User: The surface this nanobody covers is a patch of helices and loops on holo-[acyl-carrier-protein] synthase from a candidate division Zixibacteria bacterium.

Target sequence: MNEENLQSSFFEKNVSLGVDIESIERFKEMISRFKRSTLKRIYTETELKYCFSKINPAPSLAARFAFKEAAFKALSPLGERIYHRQVEINNSSSGAPQARFVSEELNSKYLLKVTLSHSRHDAIAFVAAIKRDDS

Starting nanobody: QVQLVESGGGLVQSGDSLRLSCTASGRISNLYSVGWYRQAPGKRRELVADIFSNGDRYYADSVKGRFTISRDNTKDTVYLQMNSLKPEDTAVYYCNALDLRRIAAYWGKGTQVTVSS

Here is the predicted structure of the unmutated complex.
């Protein structure tokens, strides 16, 4: 087995992508009907604090839900199953979104990269999940 | 509208097992998640376990390794298998269903679980 075949096999087994799109209007309705305690089944407290600091939380909530769905899709082929509260977006001091697992054990196993976009009506998230080396 | 009926509660001894059931009047495959909360006297209600439509499961740290949540879509029923029960598990256990399509949450009336030492 030559070095190129070994590297190609490694990347195919260790890198995966996921994408999801969500209607912002659905999240406007969700905010009006659910208590914060219900939203905690979906979002982390860090995410809720950030989203509800906005005048209009619905786009930010929709984007984070899209991220969680995209992360599930990206991680599943790598053999990792997650639920929505196990992953979150934190914003850096510059405001840039950064994906992470809530568990530091999972952060040591995988790197998550995210990019977000939205229109007036929809939010979209793309996620790359990368299995880390043991080093 | 979804109605939830819990069953399987009772009085057991420490170390025993018990299985709770939550039967829905509607299709549980259409729900975002179905989970179990518990509330002991004088305590806040806490989420114990949750099973999501995509098959993922959540467990509180206090029950990991002892409790297992599962679902049977043909019976519209969610189960909580509780093994190695402790007196600290004594509580009223409530089933809760979260329907994100209808933007609704439904509660059962609860079932008592009492674990004697």
């Amino acid at each position: 087995m030559n070095e190129e075949n070994l590297q190609s096999s490694f990347f195919e087994k260790n890198v995966s992508l996921g994408v999801d799109i969500e209607s912002i209007e659905r999240f406007k309705e969700m905010i009006s009907r659910f208590k914060r305690s219900t939203l905690k089944r979906i979002y982390t407290e860090t995410e809720l604090k950030y989203c509800f600091s906005k005048i209009n939380p619905a786009p930010s909530l929709a984007a984070r839900f899209a991220f969680k769905e995209a992360a599930f899709k990206a991680l599943s082929p790598l053999g990792e199953r997650i639920y929505h509260r196990q992953v979150e977006i934190n914003n850096s001091s510059s405001g840039a979104p950064q994906a992470r697992f809530v568990s530091e054990e999972l952060n040591s196993k995988y790197l998550l990269k995210v990019t977000l976009s939205h229109s007036r009506h929809d939010a979209i998230a793309f996620v790359a999940a990368i299995k880390r080396d043991d080093s | 509208q979804v109605q939830l009926v819990e069953s399987g509660g009772g009085l057991v001894q420490s170390g025993d097992s018990l299985r709770l059931s939550c039967t829905a009047s509607g299709r549980i495959s259409n729900l975002y998640s179905v989970g179990w909360y518990r509330q002991a006297p004088g305590k806040r209600r806490e989420l114990v376990a949750d099973i999501f439509s995509n098959g993922d499961r959540y467990y509180a740290d206090s029950v990991k390794g002892r409790f297992t949540i599962s679902r049977d879509n043909t019976k519209d029923t969610v189960y909580l298998q509780m093994n190695s029960l402790k007196p600290e598990d004594t509580a009223v256990y409530y089933c809760n269903a979260l329907d994100l399509r209808r933007i609704a949450a439904y509660w059962g009336k609860g079932t008592q679980v009492t674990v004697s030492s």

How do the two meet?

Model: The binder's CDR3 loop lies across target Met30, Phe34 and Ile42. CDR1 reaches target His84, CDR2 follows target Arg81 to Arg85, and several binder residues surround target Arg41. Numbering is sequential along each chain, without an antibody scheme. Every structure and binding effect here is a computed prediction, and none is measured.

User: The first step changes binder leucine 98 to valine and aspartate 99 to glutamate. What happens?

Model: Leu98 rests against target Phe34, Thr38, Arg41 and Ile42, while Asp99 grazes Phe34. Predicted affinity falls, so the starting design remains the baseline, the best so far. Val98 no longer reaches target Ile42, and Glu99 has no lasting contact. The shorter valine may leave a gap.

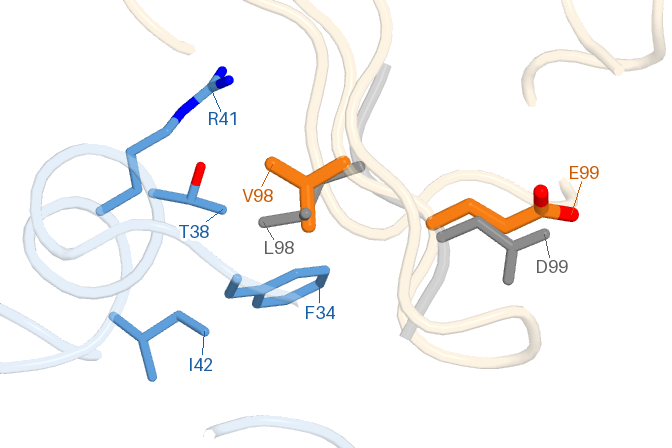
Leucine 98 to valine and aspartate 99 to glutamate near target Phe34 and Ile42, with old side chains gray, new ones orange and target residues blue. Each close-up shows one of several predicted models, with close polar atoms joined by dashes; only those that persist from model to model count as bonds in the text.

User: What about isoleucine 103 to glutamate with alanine 104 to glycine?

Model: In CDR3, Ile103 lies against target Glu29, Met30, Arg33 and Phe34, and Ala104 brushes Phe34. The pair is predicted to impair binding severely, and the binder cannot be placed reliably. A carboxylate probably suits neither the nonpolar patch nor nearby target Glu29, and glycine may loosen the loop.

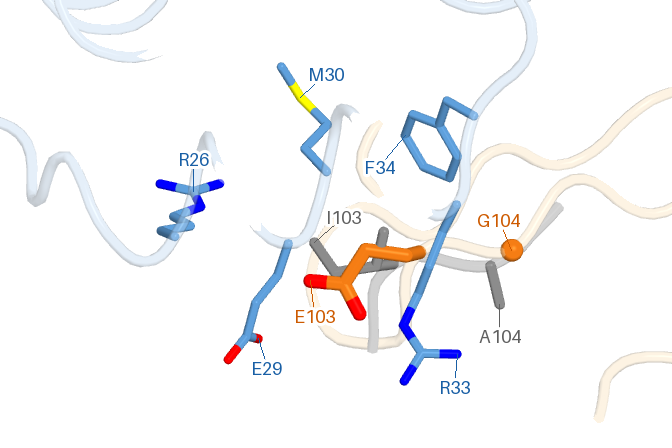
Isoleucine 103 to glutamate and alanine 104 to glycine beside target Glu29, Met30 and Phe34.

User: And leucine 98 to glutamine with isoleucine 103 to aspartate?

Model: Both original side chains help cover target Phe34. Predicted affinity falls sharply, with no dependable binding geometry. Burying polar groups against that ring is likely costly, although the two effects cannot be separated.

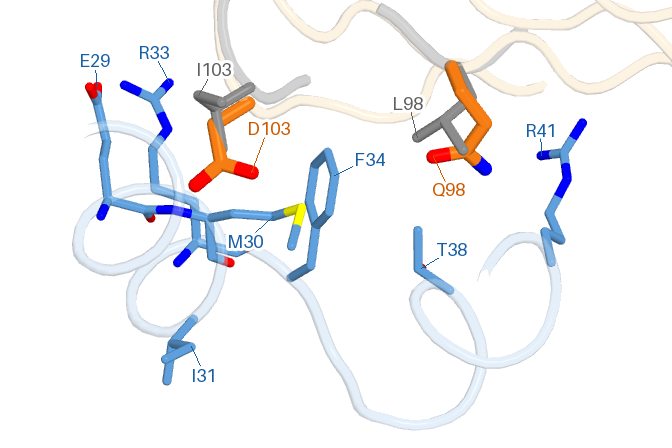
Leucine 98 to glutamine and isoleucine 103 to aspartate, overlaid on the earlier design's pose, near target Met30, Phe34 and Arg41.

User: How do tyrosine 32 to phenylalanine and asparagine 54 to methionine fare?

Model: Tyr32 in CDR1 touches target Ile42 and hydrogen-bonds to His84, while Asn54 in CDR2 meets target Phe72 and makes a backbone hydrogen bond with Arg81. Predicted affinity rises, and both substitutions enter the baseline. Phe32 gives up the hydrogen bond but adds target Phe65, suggesting that a plain ring suits this largely nonpolar site. Met54 keeps the same partners. Elsewhere, binder Arg102 gains a backbone hydrogen bond with target Arg33, and binder Arg57 comes near the like charge of target Arg81.

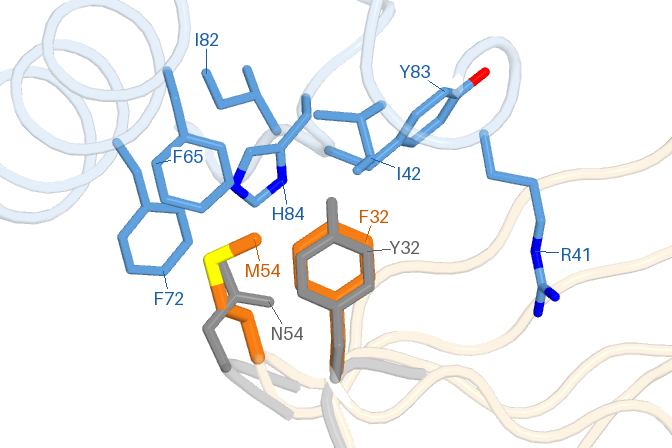
Tyrosine 32 to phenylalanine and asparagine 54 to methionine with target Ile42, Phe65, Phe72 and His84.

User: What follows from serine 33 to aspartate and arginine 102 to phenylalanine?

Model: Ser33 hydrogen-bonds to target Arg41, and Arg102 has that backbone bond with target Arg33. Predicted affinity falls steeply. Phe102 keeps the backbone bond and Asp33 forms a salt bridge with target Arg41, but binder Asp50 and Tyr37 lose their hold on that arginine. The new bridge may displace a better arrangement.

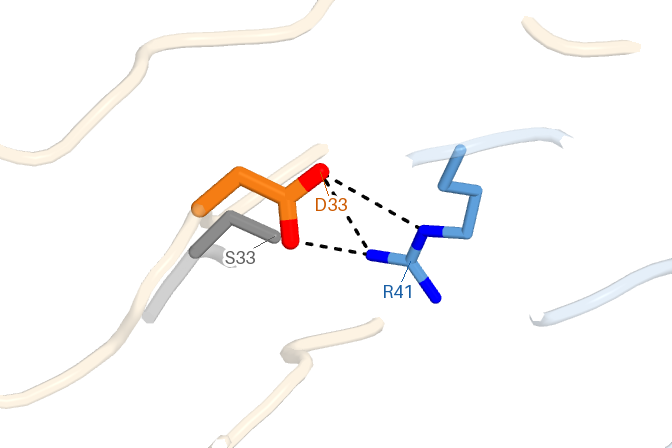
Serine 33 to aspartate beside target Arg41.

User: Suppose the step is arginine 57 to methionine and isoleucine 103 to tyrosine?

Model: Arg57 sits near target Arg81, and Ile103 covers the patch around target Met30 and Phe34. This is predicted to impair binding greatly. Met57 removes the like-charge pairing, but Tyr103 trades target Phe34 for Arg26, and binder residues 100 and 102 lose their backbone hydrogen bonds to the target. The bulky ring probably unseats CDR3.

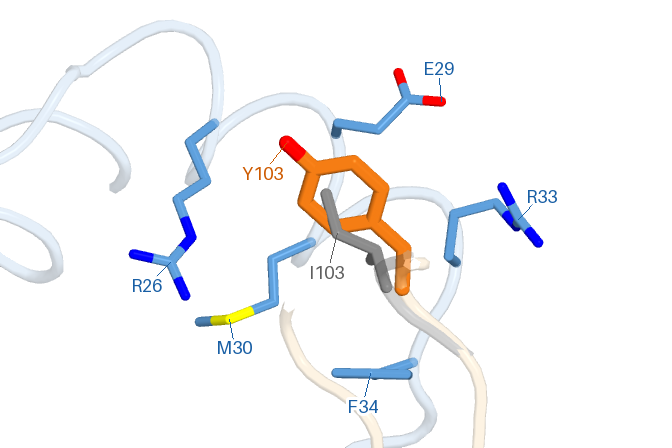
Isoleucine 103 to tyrosine among target Arg26, Met30, Arg33 and Phe34.

User: What of phenylalanine 32 to leucine with aspartate 56 to leucine?

Model: Phe32 contacts target Ile42, Phe65 and His84. Asp56 lies along target Arg81 to Tyr83, hydrogen-bonding to the Tyr83 backbone. Predicted affinity falls a long way, and no trustworthy pose emerges. Leucine may replace the flat ring poorly at 32, or crowd the target loop at 56.

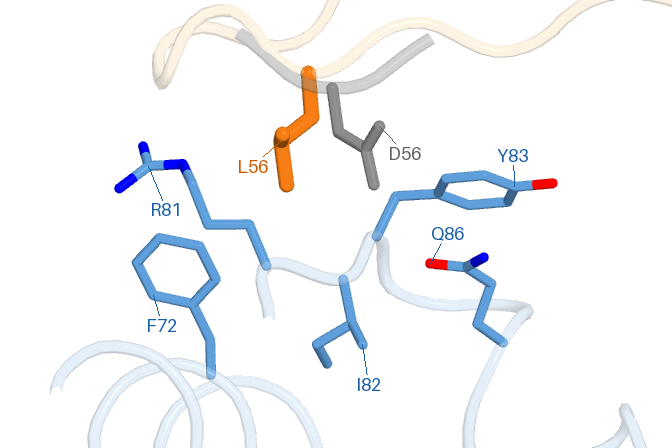
Aspartate 56 to leucine near target Arg81, Ile82 and Tyr83.

User: And aspartate 56 to alanine with isoleucine 103 to valine?

Model: Asp56 holds that same loop, and Ile103 touches target Glu29, Met30, Arg33 and Phe34. These substitutions are predicted to improve binding, and both carry forward. Val103 keeps those partners, adds target Arg26 and makes a backbone hydrogen bond with Arg33. Ala56 retains only target Tyr83, and binder Arg57 is no longer close to target Arg81. Smaller side chains may let both loops settle better.

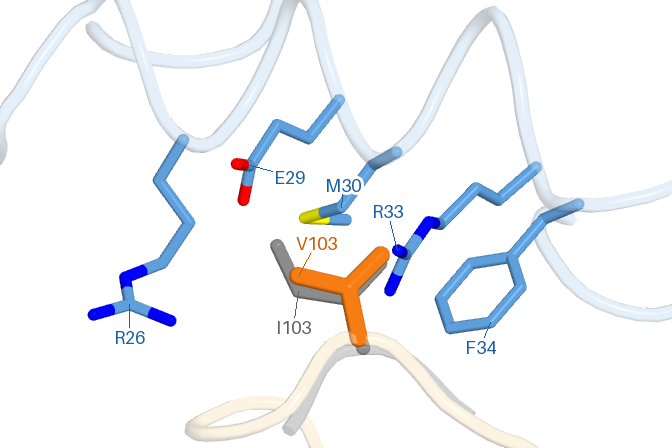
Isoleucine 103 to valine with target Arg26, Met30, Arg33 and Phe34.

User: What do phenylalanine 32 to alanine and alanine 104 to valine do?

Model: Phe32 spans target Ile42, Phe65 and His84, whereas Ala104 only skims target Phe34. There is a large fall in predicted affinity. Ala32 makes no stable contact and Val104 stays peripheral, so the missing ring is the likelier cause.

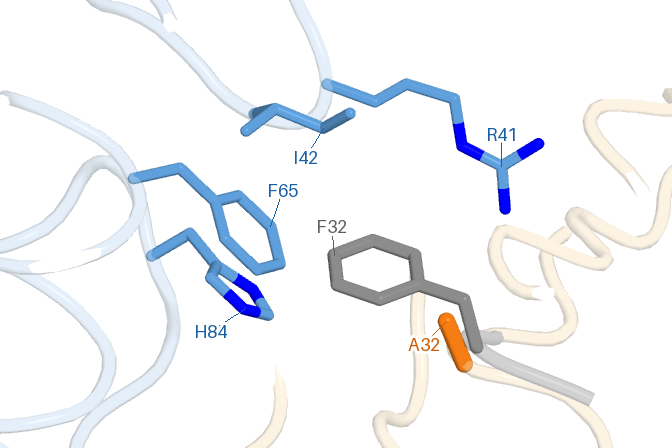
Phenylalanine 32 to alanine beside target Ile42, Phe65 and His84.

User: How about aspartate 50 to tyrosine and phenylalanine 52 to asparagine?

Model: In CDR2, Asp50 forms a salt bridge with target Arg41, and Phe52 leans on target Tyr83. Predicted affinity falls. Tyr50 hydrogen-bonds to the Arg41 backbone instead, Asn52 makes only glancing contacts, and binder Tyr58 leaves target Arg85. The new bond apparently cannot repay the lost charge pairing and aromatic packing.

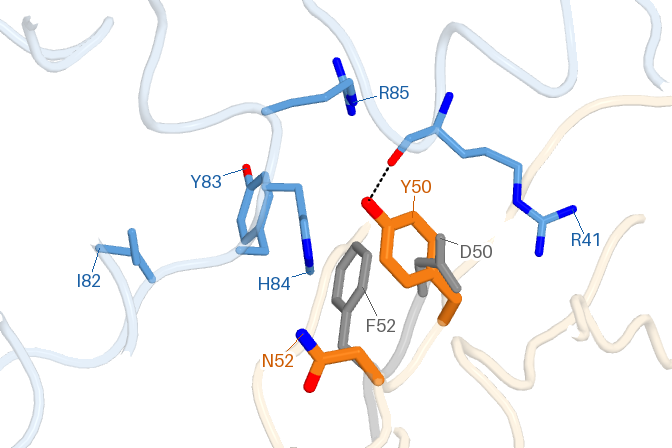
Aspartate 50 to tyrosine and phenylalanine 52 to asparagine near target Arg41, Tyr83 and Arg85.

User: And phenylalanine 32 to threonine with aspartate 50 to lysine?

Model: Phe32 fills the site by target Phe65, and Asp50 balances the charge of target Arg41. The step is predicted to impair binding heavily, leaving the binder's placement uncertain. Threonine probably underfills the site, while lysine would repel the arginine.

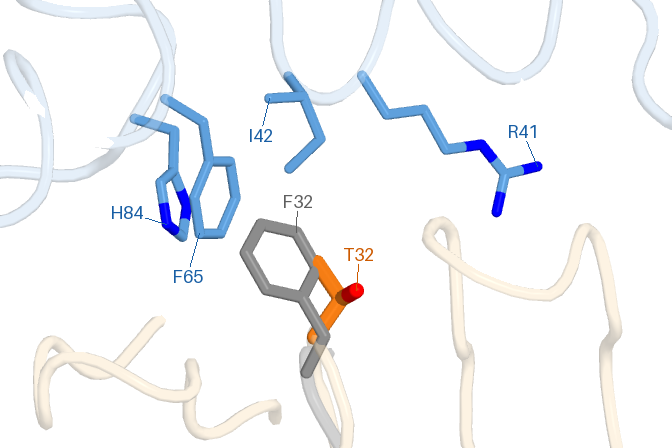
Phenylalanine 32 to threonine with target Ile42, Phe65 and His84.

User: What comes of methionine 54 to glutamate and leucine 98 to phenylalanine?

Model: Met54 touches target Phe72 and has a backbone bond with Arg81, while Leu98 sits among target Phe34, Thr38, Arg41 and Ile42. Predicted affinity falls sharply. Both new residues keep their packing partners, but that backbone bond goes, and binder Leu100 loses target Phe34 and its bond with Arg26. The larger Phe98 may push its neighbor aside, and a charge against target Phe72 may add to the cost.

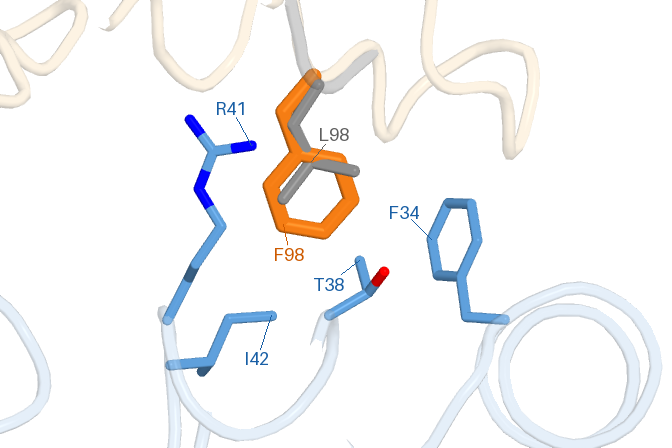
Leucine 98 to phenylalanine among target Phe34, Thr38, Arg41 and Ile42.

User: What about phenylalanine 52 to tyrosine and leucine 100 to tyrosine?

Model: Phe52 meets target Tyr83. Leu100 contacts target Phe34, Ile42 and Phe65, with a backbone bond to Arg26. The pair is predicted to impair binding. Tyr52 adds a hydrogen bond to the target Arg41 backbone, and Tyr100 bonds to target Glu22 and Arg26 but leaves Phe34 and Ile42. The added polar contacts seem not to compensate for the altered packing.

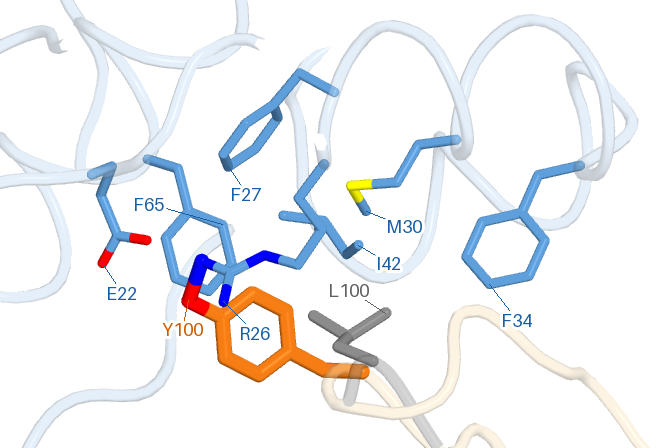
Leucine 100 to tyrosine near target Glu22, Arg26, Phe34 and Phe65.

User: How do phenylalanine 32 to tyrosine and valine 103 to phenylalanine compare with the baseline?

Model: Phe32 touches target Ile42, Phe65 and His84, and Val103 lies along the target stretch from Arg26 to Phe34. Predicted affinity falls. Tyr32 hydrogen-bonds to target His84 but loses the other partners. Phe103 reaches target Phe27 and Phe65 at the expense of Glu29 and Arg33. Both side chains may be too long for the earlier fit.

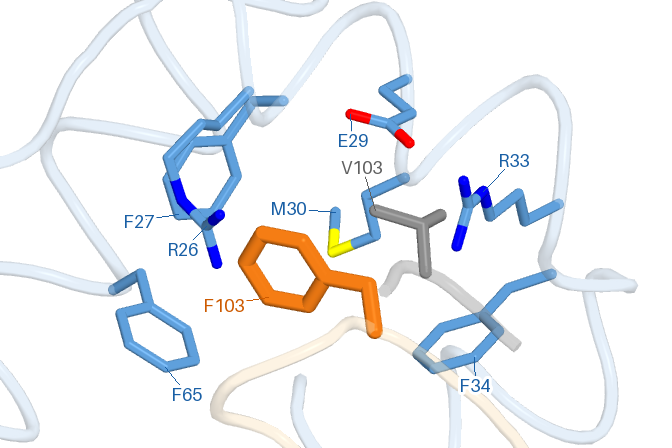
Valine 103 to phenylalanine with target Phe27, Met30, Arg33 and Phe65.

User: And valine 34 to aspartate with aspartate 50 to isoleucine?

Model: Binder Val34 just grazes target Arg41, the salt-bridge partner of Asp50. This is predicted to impair binding strongly. Asp34 finds no steady partner, and Ile50 touches the arginine without balancing its charge. Binder Tyr37 gains a hydrogen bond to it, but Ser33 loses one. The missing bridge probably matters, and aspartate at the usually inward-facing position 34 may disturb CDR1.

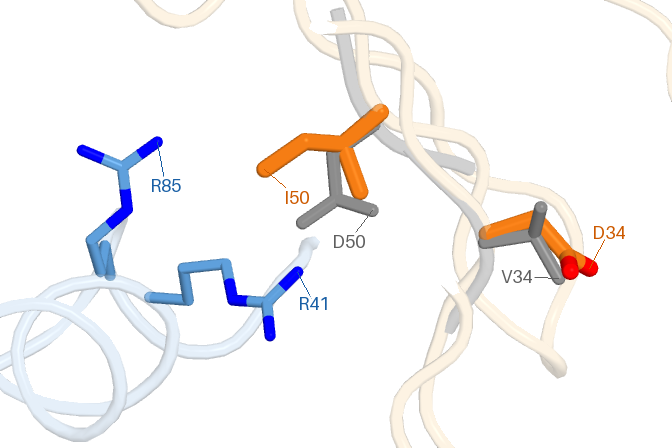
Valine 34 to aspartate and aspartate 50 to isoleucine near target Arg41 and Arg85.

User: What happens with phenylalanine 32 to valine and arginine 101 to lysine?

Model: Phe32 reaches across target Ile42, Phe65 and His84, while Arg101 brushes target Arg26. Predicted affinity falls far below the baseline. Val32 keeps only target Ile42, which binder Leu100 now loses. Lys101 remains marginal, which points toward the loss of the ring.

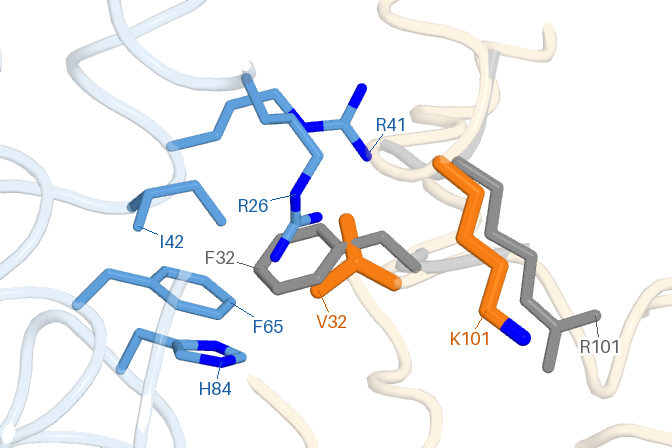
Phenylalanine 32 to valine and arginine 101 to lysine with target Arg26, Ile42, Phe65 and His84.

User: What about leucine 31 to phenylalanine and methionine 54 to asparagine?

Model: Leu31 in CDR1 has no persistent target contact, and Met54 engages target Phe72 and Arg81. Predicted affinity rises, making this the baseline. Asn54 keeps Phe72 and hydrogen-bonds to the target Ile82 backbone in place of the bond with Arg81, which binder Ala56 now touches. CDR2 may fit more closely as a result. Phe31 also lacks a steady partner, so contacts do not explain any part it plays.

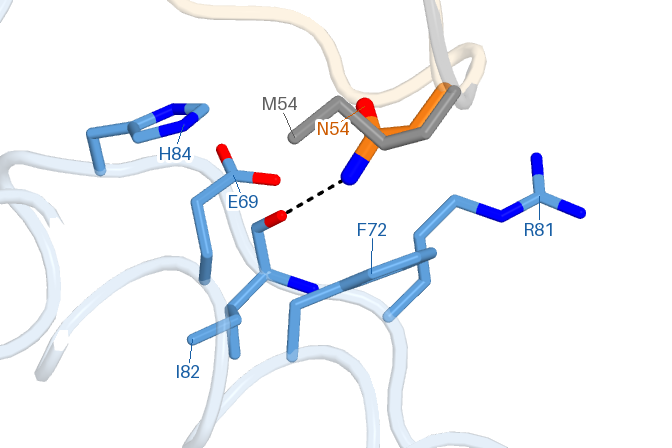
Methionine 54 to asparagine beside target Phe72, Arg81 and Ile82.

User: And leucine 100 to aspartate with arginine 102 to lysine?

Model: Leu100 now contacts target Met30, Phe34, Ile42 and Phe65. It and Arg102 make backbone bonds with target Arg26 and Arg33, respectively. Predicted affinity is essentially unchanged, and the baseline stays. Both backbone bonds persist, and Asp100 keeps target Phe65 while forming a salt bridge with Arg26, which plausibly offsets the lost nonpolar contact.

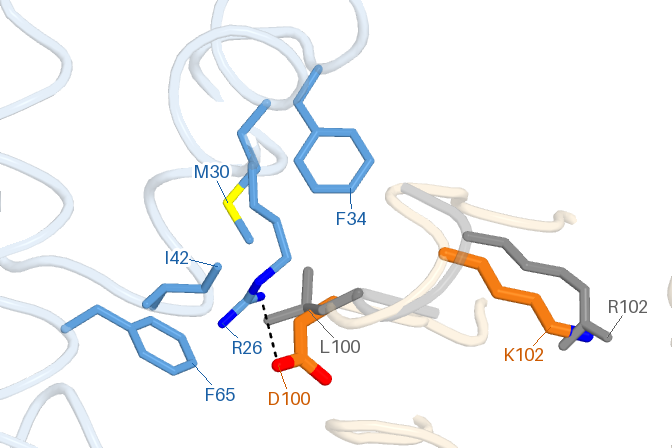
Leucine 100 to aspartate and arginine 102 to lysine near target Arg26, Phe34 and Phe65.

User: Which design comes out best overall?

Model: It is the current baseline: QVQLVESGGGLVQSGDSLRLSCTASGRISNFFSVGWYRQAPGKRRELVADIFSNGARYYADSVKGRFTISRDNTKDTVYLQMNSLKPEDTAVYYCNALDLRRVAAYWGKGTQVTVSS

It carries leucine 31 to phenylalanine, tyrosine 32 to phenylalanine, aspartate 56 to alanine and isoleucine 103 to valine, with position 54 back at asparagine. Its predicted affinity is far above that of the start, and its interface is modelled with confidence.

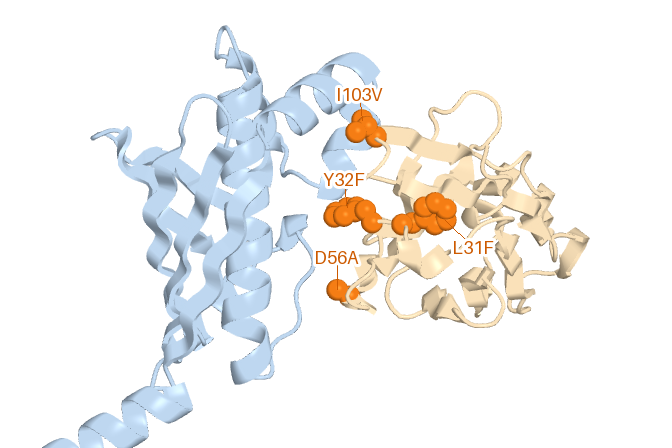
The whole final complex, with the target pale blue, the binder pale orange and side chains that differ from the start as orange spheres.

User: What does this target want from a binder?

Model: The substitutions come in pairs, so single-position preferences are inferences. The predictions favor phenylalanine at binder position 32, against target Ile42, Phe65 and His84. Around target Phe34 they favor aliphatic side chains, with leucine at 98 and compact valine at 103. Target Arg41 appears best served by binder Asp50, supported by Ser33, Tyr37 and Asn96. Along target Arg81 to Tyr83, the favored binder combination is aromatic Phe52, hydrogen-bonding Asn54 and small Ala56. Position 100 accepts either leucine for packing or aspartate for pairing with target Arg26.

The predictions argue against nonaromatic residues at 32, acidic or aromatic ones at 103, changes of size or polarity at 98, and removing Asp50 or adding a competing acid at 33. They also give little reason to sacrifice well-fitted packing for extra hydrogen bonds.